# Substitutions in an antibody Fv against a Lentzea pentapeptide repeat protein

The binder covers a surface of loops in which aromatic side chains lie among glycines, alanines, serines and several acidic residues. This surface belongs to a pentapeptide repeat-containing protein from Lentzea, and the sequence used may be a single domain of it.

Target sequence: MTLRGTRFSGRADFTGTRFGSDLDCSGVRFGGRAVFRRAWFAGAASFAGTWFRGREDFVEAAFGGESSFENTRFENTRFGHRVHAG

Starting Fv: VH: QVQLVQSGGGVVQPRRSLRLSCAASGFTESTPQMHWVRQAPGKGLEWVAVIFLRRGRTYYADSVKGRFTVSRDNSKNTLYLQMNSLRAEDTSVYYCARVELPFEPPEFLGFGFDTWGQGTLVTVSS VL: QPVLTQPPSASGSPGQRVTISCSGSSSYYGYTAFNWYQQLPGTAPKLLIYSNNNRPSGVPDRFSGSKSGTSASLAISGLQSEDEAVYYCAAKLIFRSNDLVFGGGTKLTVL

A model of the two together, with the target as the first chain:
């Protein structure tokens, strides 16, 4: 599944969503809140270069494959500094 | 039942190399991840590395990046940890561990190590 | 420093209830679901609790887990002498891709 470069203007809610194959969210712009609470990523999941302008939520997300958050931008996160993949 | 049988440990001098093996007796493509975890004598568990088996991607703890390499031989169901430029602080019992997809979703949550090898002691001493 | 903090020790008498905490650092965005491992002396660790509060087959129901925010808790009721072990929490850091983290471990003594 690819959402590469997609722009969401409002809330995007993927709570409990099962992504049964690879997910490409690289370069996505989330203008509203982006919720991945309890989402399941069976394959690889990329959020590389993704722009979270609204508050994001990955609480209890499960990653079966590798994940990437390289150069991901958070404008309204709970933390006061940028988060980068380690 | 899947079993992980480890070998290849021993005593080595600093800056030498050692390869650990982890042979699986019964897992297949349903195993998405294999990990290495180490434990220094009298200390806690420290994650070392992962291989994501479907695409072969590997990731390492900062303490071992550039020195350790995970690989596998699918024909032998065997995972390897190549340890180069060994240091005294690498002295540990090394475990291989498996993450299996134990059930269909929603049980596909988190990264539980459901199967562990017996551990292999590596001693780096001068 | 450890990103998951556990008390280094805990104790209880047979039949009592003991709770072991696992506190995440506020320096990080958050953690995935928590797992717990039991390590008996001289053995490899064993999966005790996965996905915060689930027991693998063969783990007695007197072991339970919970999560609140960035912290997790393991409870052991009806404490038995064979529960004397070291207990580790573990989770993945959200946004530190692919790394796993263990707590420092809690040595449980049964008095």
């Amino acid at each position: 599944m690819t959402l590469r470069g997609t722009r969401f203007s409002g809330r995007a809610d993927f709570t409990g969503t099962r992504f049964g194959s690879d997910l490409d969210c690289s370069g996505v712009r989330f203008g509203g809140r982006a919720v991945f609470r309890r989402a399941w990523f069976a394959g690889a999941a990329s959020f590389a270069g993704t722009w979270f302008r609204g508050r994001e939520d990955f609480v209890e997300a499960a990653f079966g494959g590798e994940s990437s958050f390289e150069n991901t931008r958070f404008e309204n996160t709970r933390f006061g500094h940028r988060v980068h993949a380690g | 039942q899947v079993q992980l049988v480890q070998s290849g440990g021993g005593v080595v001098q600093p800056r030498r190399s050692l390869r650990l093996s982890c042979a699986a007796s019964g897992f297949t493509e349903s195993t998405p991840q294999m990990h290495w975890v180490r434990q220094a004598p009298g200390k806690g568990l420290e994650w070392v590395a992962v291989i994501f088996l479907r695409r072969g991607r590997t990731y390492y703890a900062d303490s071992v990046k550039g020195r350790f390499t995970v690989s596998r031989d699918n024909s032998k169901n065997t995972l390897y940890l190549q340890m180069n430029s060994l240091r005294a602080e690498d002295t540990s019992v090394y475990y291989c561990a498996r993450v299996e997809l134990p059930f269909e979703p929603p049980e596909f949550l988190g990264f539980g190590f459901d199967t562990w090898g017996q551990g292999t002691l590596v001693t780096v001493s001068s | 420093q450890p990103v998951l903090t556990q008390p280094p020790s805990a104790s209880g008498s047979p039949g009592q209830r003991v709770t072991i905490s696992c506190s995440g650092s506020s320096s990080y965005y958050g953690y995935t679901a928590f797992n717990w491992y039991q390590q008996l002396p001289g053995t490899a660790p064993k999966l005790l609790i996965y996905s915060n509060n689930n027991r693998p087959s063969g783990v007695p129901d007197r072991f339970s887990g919970s999560k609140s925010g960035t912290s997790a808790s393991l409870a052991i009721s009806g404490l038995q002498s064979e529960d004397e072990a070291v207990y580790y929490c573990a989770a993945k850091l959200i946004f530190r891709s692919n790394d796993l983290v263990f707590g420092g471990g809690t040595k449980l003594t049964v008095l």

All structures and outcomes here come from computational prediction, and none is a laboratory measurement. Each candidate is made from, and compared with, the best design so far, called the baseline. Binder residues are marked VH or VL, and unmarked residues are the target's. Numbering runs sequentially along each chain and follows no antibody scheme.

## Candidate 1: VL asparagine 98 to threonine

In CDR-L3, VL Asn98 rests against Glu66 and hydrogen-bonds to the Ser67 backbone. With threonine, the modelled complex seems about as tightly bound, and the baseline stays.

Threonine makes no lasting contact. The binder shifts, and VL Tyr29 leaves Glu56 and Phe79, while new contacts with Ala42, Glu60 and Phe79 may compensate.

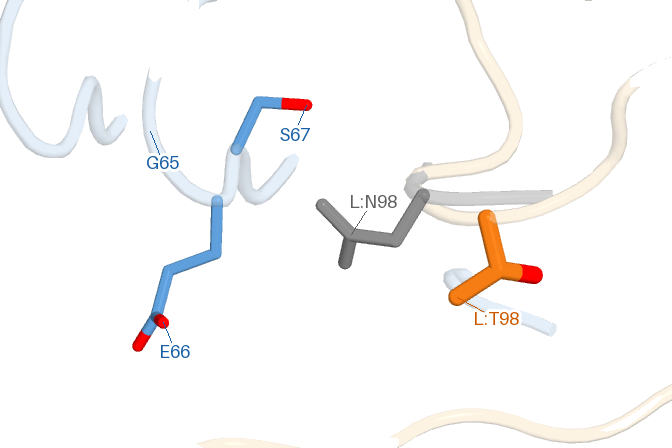
VL asparagine 98 to threonine near Glu66 and Ser67, with the old side chain gray, the new one orange and target residues blue. Dashes in these pictures mark polar contacts in a single prediction; the text counts only contacts that most of the models share.

## Candidate 2: VH phenylalanine 52 to arginine

VH Phe52, in CDR-H2, lies over Gly65 and Glu66. Given arginine here, the binder is predicted to bind far worse, and the substitution is dropped.

The candidate cannot be placed reliably on the target. Glycine leaves its backbone exposed, and a flat ring probably covers it better than a flexible, charged chain, even with a glutamate nearby.

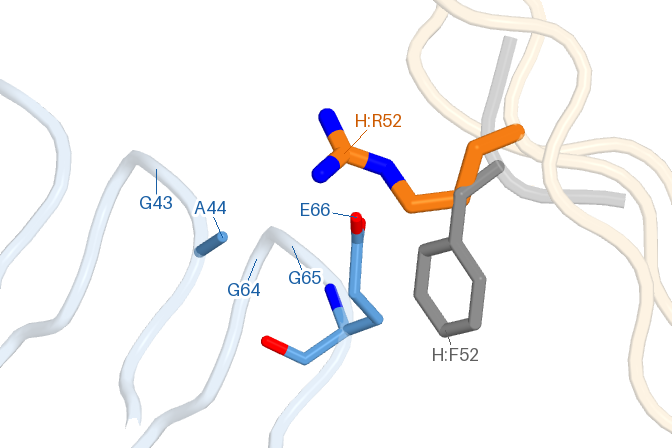
VH phenylalanine 52 to arginine, laid onto the baseline pose near Gly65 and Glu66.

## Candidate 3: VL tyrosine 31 to lysine and VL threonine 32 to alanine

In CDR-L1, VL Tyr31 has no stable contact and VL Thr32 only grazes Ala61. The pair is predicted to be roughly binding-neutral and is not kept.

VL Lys31 forms a salt bridge with Glu56 and meets Phe79, while VL Ala32 holds no contact. As the pose moves, VL Tyr29 loses Glu56, so the new bridge may simply replace an existing interaction.

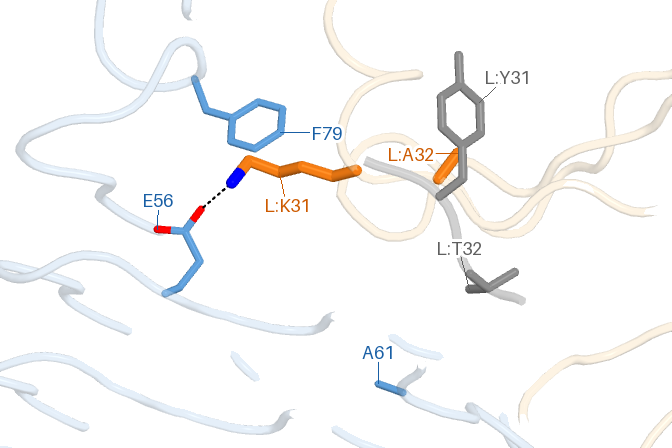
VL tyrosine 31 to lysine and VL threonine 32 to alanine, with Glu56, Ala61 and Phe79.

## Candidate 4: VH phenylalanine 108 to methionine

VH Phe108, in CDR-H3, sits against Ala42. With methionine, the predicted complex seems about as tight, and phenylalanine stays.

Methionine leans on Trp40 instead. One nonpolar contact replaces another, which suggests that a ring is not required here.

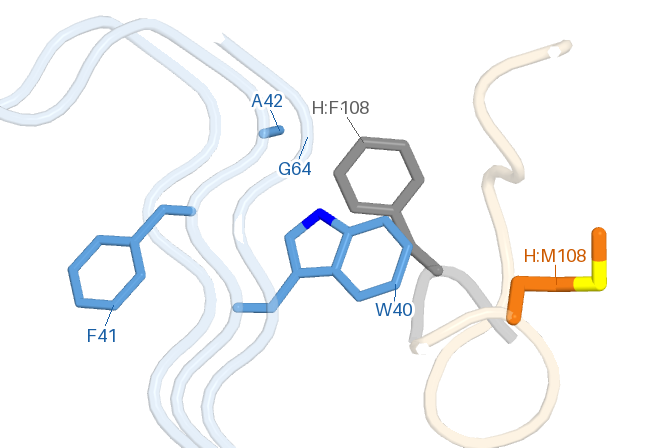
VH phenylalanine 108 to methionine, with Trp40 and Ala42.

## Candidate 5: VH leucine 109 to arginine

VH Leu109, also in CDR-H3, touches Trp40. With arginine, the binder is expected to bind the target better, and this candidate becomes the baseline.

Arginine has no consistent partner on the target, so the contacts do not explain the gain.

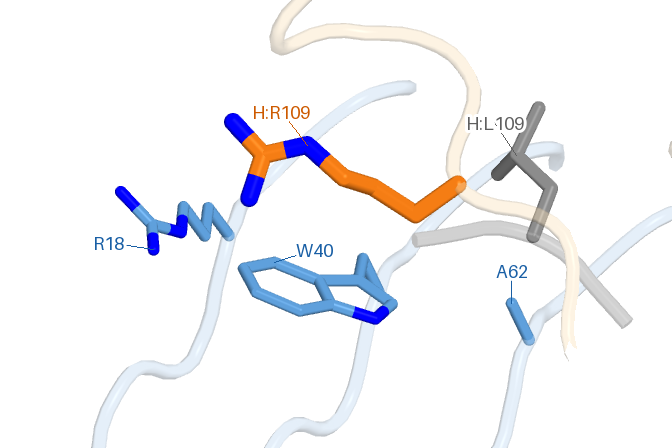
VH leucine 109 to arginine, with Arg18, Trp40 and Ala62.

## Candidate 6: VH proline 105 to serine and VL phenylalanine 95 to proline

VH Pro105, in CDR-H3, has no regular contact, whereas VL Phe95, in CDR-L3, nestles among Phe58, Phe69 and Phe74. Together the substitutions are predicted to make little difference to binding, and neither is retained.

VH Ser105 brushes Trp40, and VL Pro95 keeps only Phe69. In a shifted pose, VL Tyr31 reaches Phe58 and Val59, and VH Arg109 hydrogen-bonds to the Arg38 backbone. These gains may offset the lost aromatic packing.

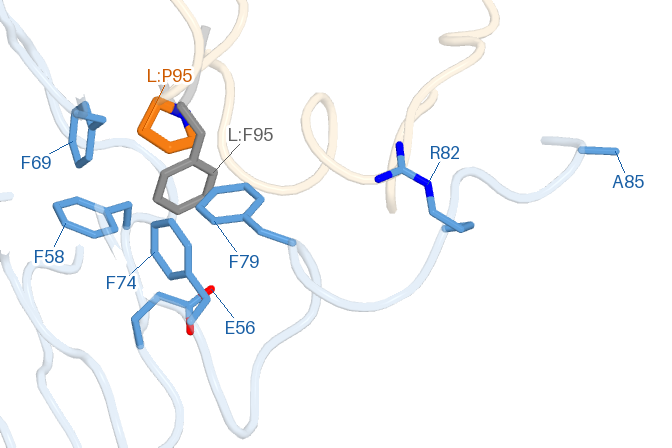
VL phenylalanine 95 to proline, with Phe58, Phe69 and Phe74.

## Candidate 7: VH phenylalanine 111 to arginine

VH Phe111, in CDR-H3, covers Ala62, Phe63 and Gly64. With arginine, the computed complex seems about as tightly bound, leaving the baseline unchanged.

Arginine keeps none of these contacts, but VH Pro32 now meets Gly64 and VH Leu101 meets Trp40. Other residues apparently make up for the missing ring.

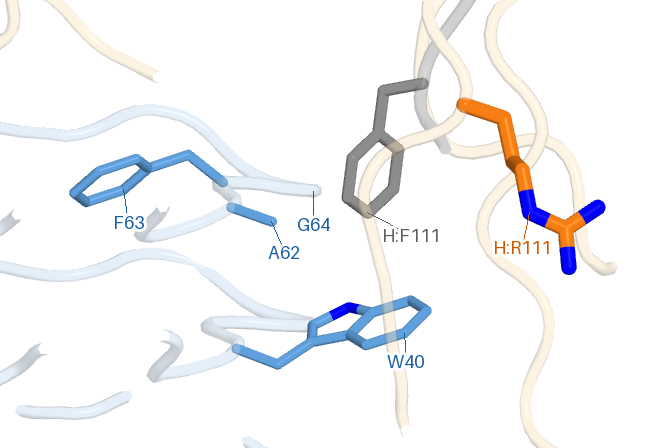
VH phenylalanine 111 to arginine, with Ala62, Phe63 and Gly64.

## Candidate 8: VL arginine 96 to asparagine

VL Arg96, in CDR-L3, lies against His84 near the end of the target chain. Given asparagine, the binder is expected to bind much as before, and arginine stays.

The shorter side chain loses His84, a contact that probably contributes little.

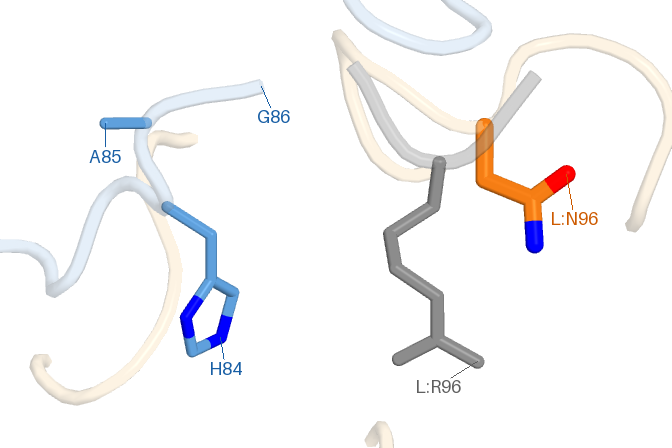
VL arginine 96 to asparagine, with His84, Ala85 and Gly86.

## Candidate 9: VH phenylalanine 52 to asparagine

In the baseline, VH Phe52 still covers Gly65 and Glu66. Asparagine is predicted to hinder binding severely and is discarded.

No dependable pose emerges. A small neutral amide fares poorly, as the long cation did, so the likelier cause of both results is loss of the broad nonpolar ring.

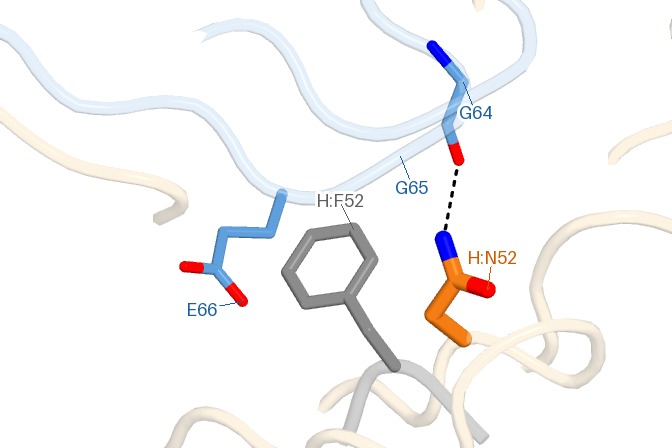
VH phenylalanine 52 to asparagine, with Gly64, Gly65 and Glu66.

## Candidate 10: VL lysine 92 to arginine and VL phenylalanine 95 to tyrosine

In CDR-L3, VL Lys92 only skims Phe63 and Ser67, while VL Phe95 contacts Phe58, Phe69 and Phe74. With both substitutions, the modelled complex seems more tightly bound, and both enter the baseline.

VL Arg92 lies against Phe63 and hydrogen-bonds to its backbone. VL Tyr95 retains Phe69 and Phe74 and adds a hydrogen bond to Glu56, plausibly suiting an aromatic patch with an acidic edge. VH contacts with Gly64 and Ala42 also appear. Neither substitution is tested alone, so the gain belongs to the pair.

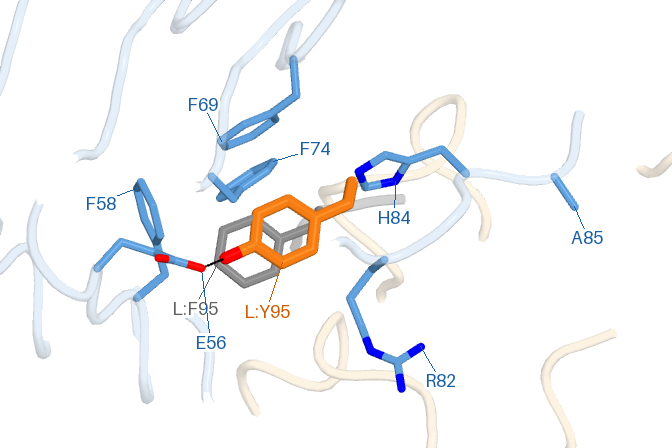
VL phenylalanine 95 to tyrosine, with Glu56, Phe58, Phe69 and Phe74.

## Candidate 11: VH tyrosine 59 to arginine

VH Tyr59, in CDR-H2, rests against Glu66. Given arginine, the binder is predicted to bind better, and the substitution is carried forward.

Arginine also rests against Glu66, without forming a salt bridge. The pose adjusts: VH Arg54 trades its bridge to Asp22 for contact with Gly43 and a hydrogen bond to the Gly20 backbone, and VH Arg55 gains packing against Asp22. Extra positive charge may suit this acidic region, although the rearrangement could matter as much.

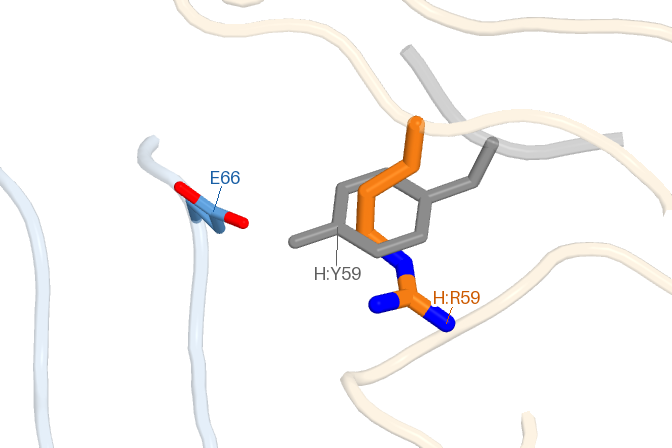
VH tyrosine 59 to arginine beside Glu66.

## Candidate 12: VH leucine 101 to isoleucine

VH Leu101, in CDR-H3, now spans Trp40 and Phe63. Isoleucine is predicted to hinder binding greatly, so leucine remains.

Isoleucine keeps Trp40 but loses Phe63. The binder shifts, giving up contacts with Gly43, Asp22 and Glu60 while making others, including a hydrogen bond to Ser67. Branching closer to the backbone probably prevents the side chain from fitting both rings.

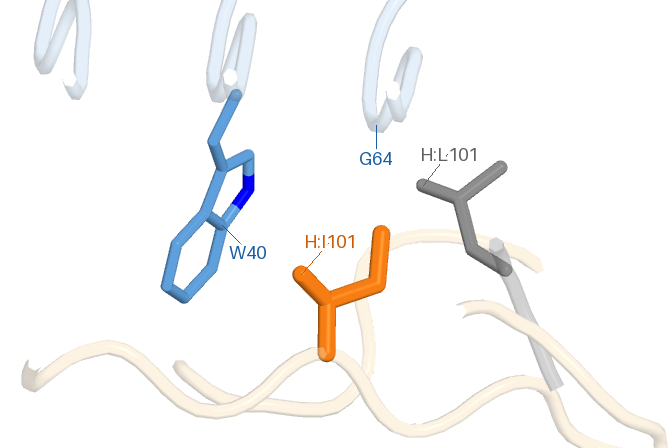
VH leucine 101 to isoleucine near Trp40 and Gly64, with the old binder laid onto the new pose.

## Candidate 13: VH glutamate 107 to phenylalanine

VH Glu107, in CDR-H3, forms a salt bridge with Arg18. With phenylalanine, the complex is predicted to be far more loosely bound, and the baseline stands.

The binder's position becomes uncertain. An uncharged ring cannot replace the ion pair, which may help anchor this loop.

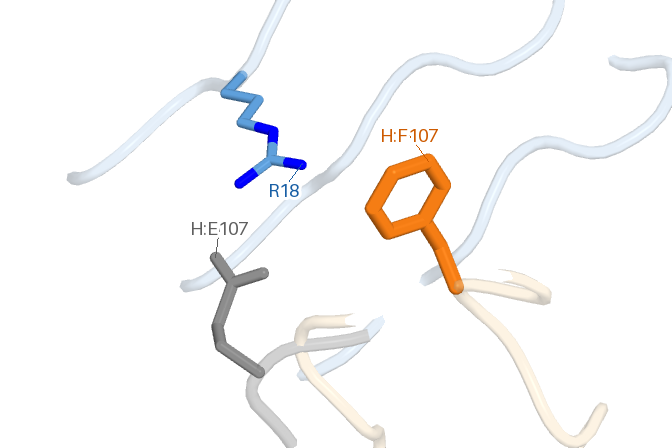
VH glutamate 107 to phenylalanine, laid onto the baseline pose beside Arg18.

## Candidate 14: VH arginine 55 to proline

VH Arg55, in CDR-H2, lies against Asp22 and forms a salt bridge with it. Given proline, the binder is expected to bind much worse, and the candidate is set aside.

No trustworthy pose is found. Proline both removes the charge and constrains the backbone, and either effect could be responsible.

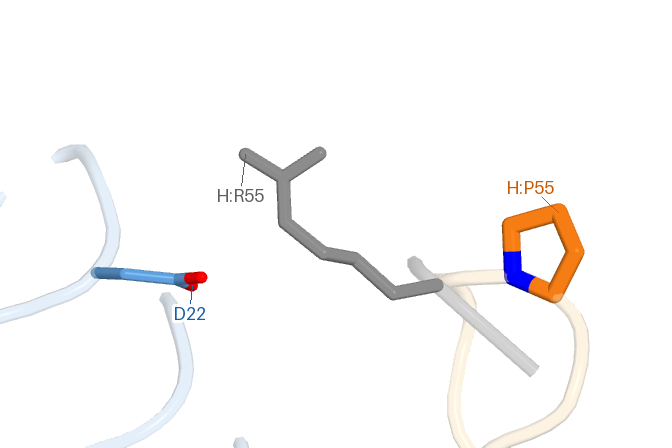
VH arginine 55 to proline, with Asp22.

## Candidate 15: VL isoleucine 94 to phenylalanine

VL Ile94, in CDR-L3, contacts Phe63 and Phe69. Phenylalanine is predicted to hinder binding strongly and is not adopted.

The ring keeps both partners and adds Phe58, its backbone hydrogen-bonds to Ser67, and CDR-L1 gains contacts. However, VL Tyr95 loses Glu56 and Phe58, and VH Arg55 loses its packing against Asp22. The larger side chain may crowd its neighbor out of more useful interactions.

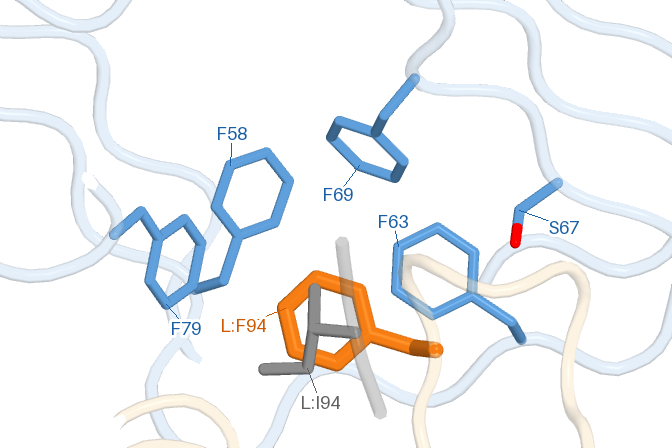
VL isoleucine 94 to phenylalanine, with Phe58, Phe63, Ser67 and Phe69.

## The resulting design

Candidate 11 is the best overall. It carries VH tyrosine 59 to arginine, VH leucine 109 to arginine, VL lysine 92 to arginine and VL phenylalanine 95 to tyrosine. It is predicted to bind far better than the starting Fv, with moderate confidence in the interface. In its final model, neither VH Arg109 nor VL Arg92 keeps a steady target contact.

Final Fv: VH: QVQLVQSGGGVVQPRRSLRLSCAASGFTESTPQMHWVRQAPGKGLEWVAVIFLRRGRTRYADSVKGRFTVSRDNSKNTLYLQMNSLRAEDTSVYYCARVELPFEPPEFRGFGFDTWGQGTLVTVSS VL: QPVLTQPPSASGSPGQRVTISCSGSSSYYGYTAFNWYQQLPGTAPKLLIYSNNNRPSGVPDRFSGSKSGTSASLAISGLQSEDEAVYYCAARLIYRSNDLVFGGGTKLTVL

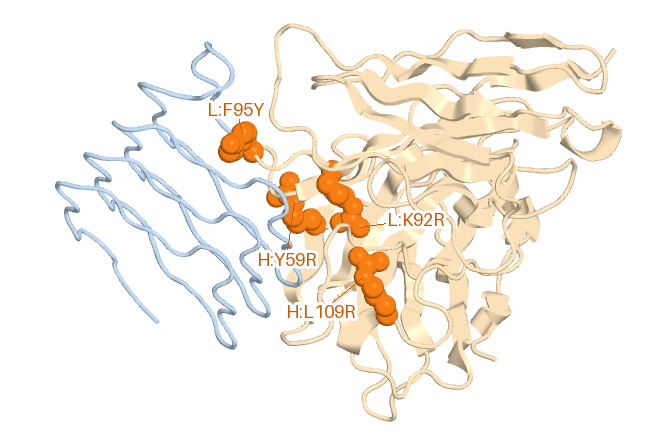
The whole final complex, with the target pale blue, the binder pale orange and side chains that differ from the start as orange spheres.

## What the predictions favor against this target

The predictions favor nonpolar side chains of the right shape on the target's rings and exposed backbone: an aromatic at VH 52 over Gly65, leucine at VH 101 across Trp40 and Phe63, and isoleucine at VL 94 against Phe63 and Phe69. Tyrosine at VL 95, introduced together with arginine at VL 92, joins the phenylalanine cluster to Glu56.

They also favor complementary charge, with arginines at VH 55, 57 and 59 facing Asp22 and Glu66, and glutamate at VH 107 facing Arg18. Arginine is preferred to leucine at VH 109, for no evident structural reason. VH 108 and 111 and VL 96 and 98 tolerate the replacements tried.

The changes to avoid are polar replacements at VH 52, proline at VH 55, loss of the acid at VH 107, isoleucine at VH 101 and added bulk at VL 94. At those last two positions, even a swap between nonpolar side chains sharply weakens predicted binding.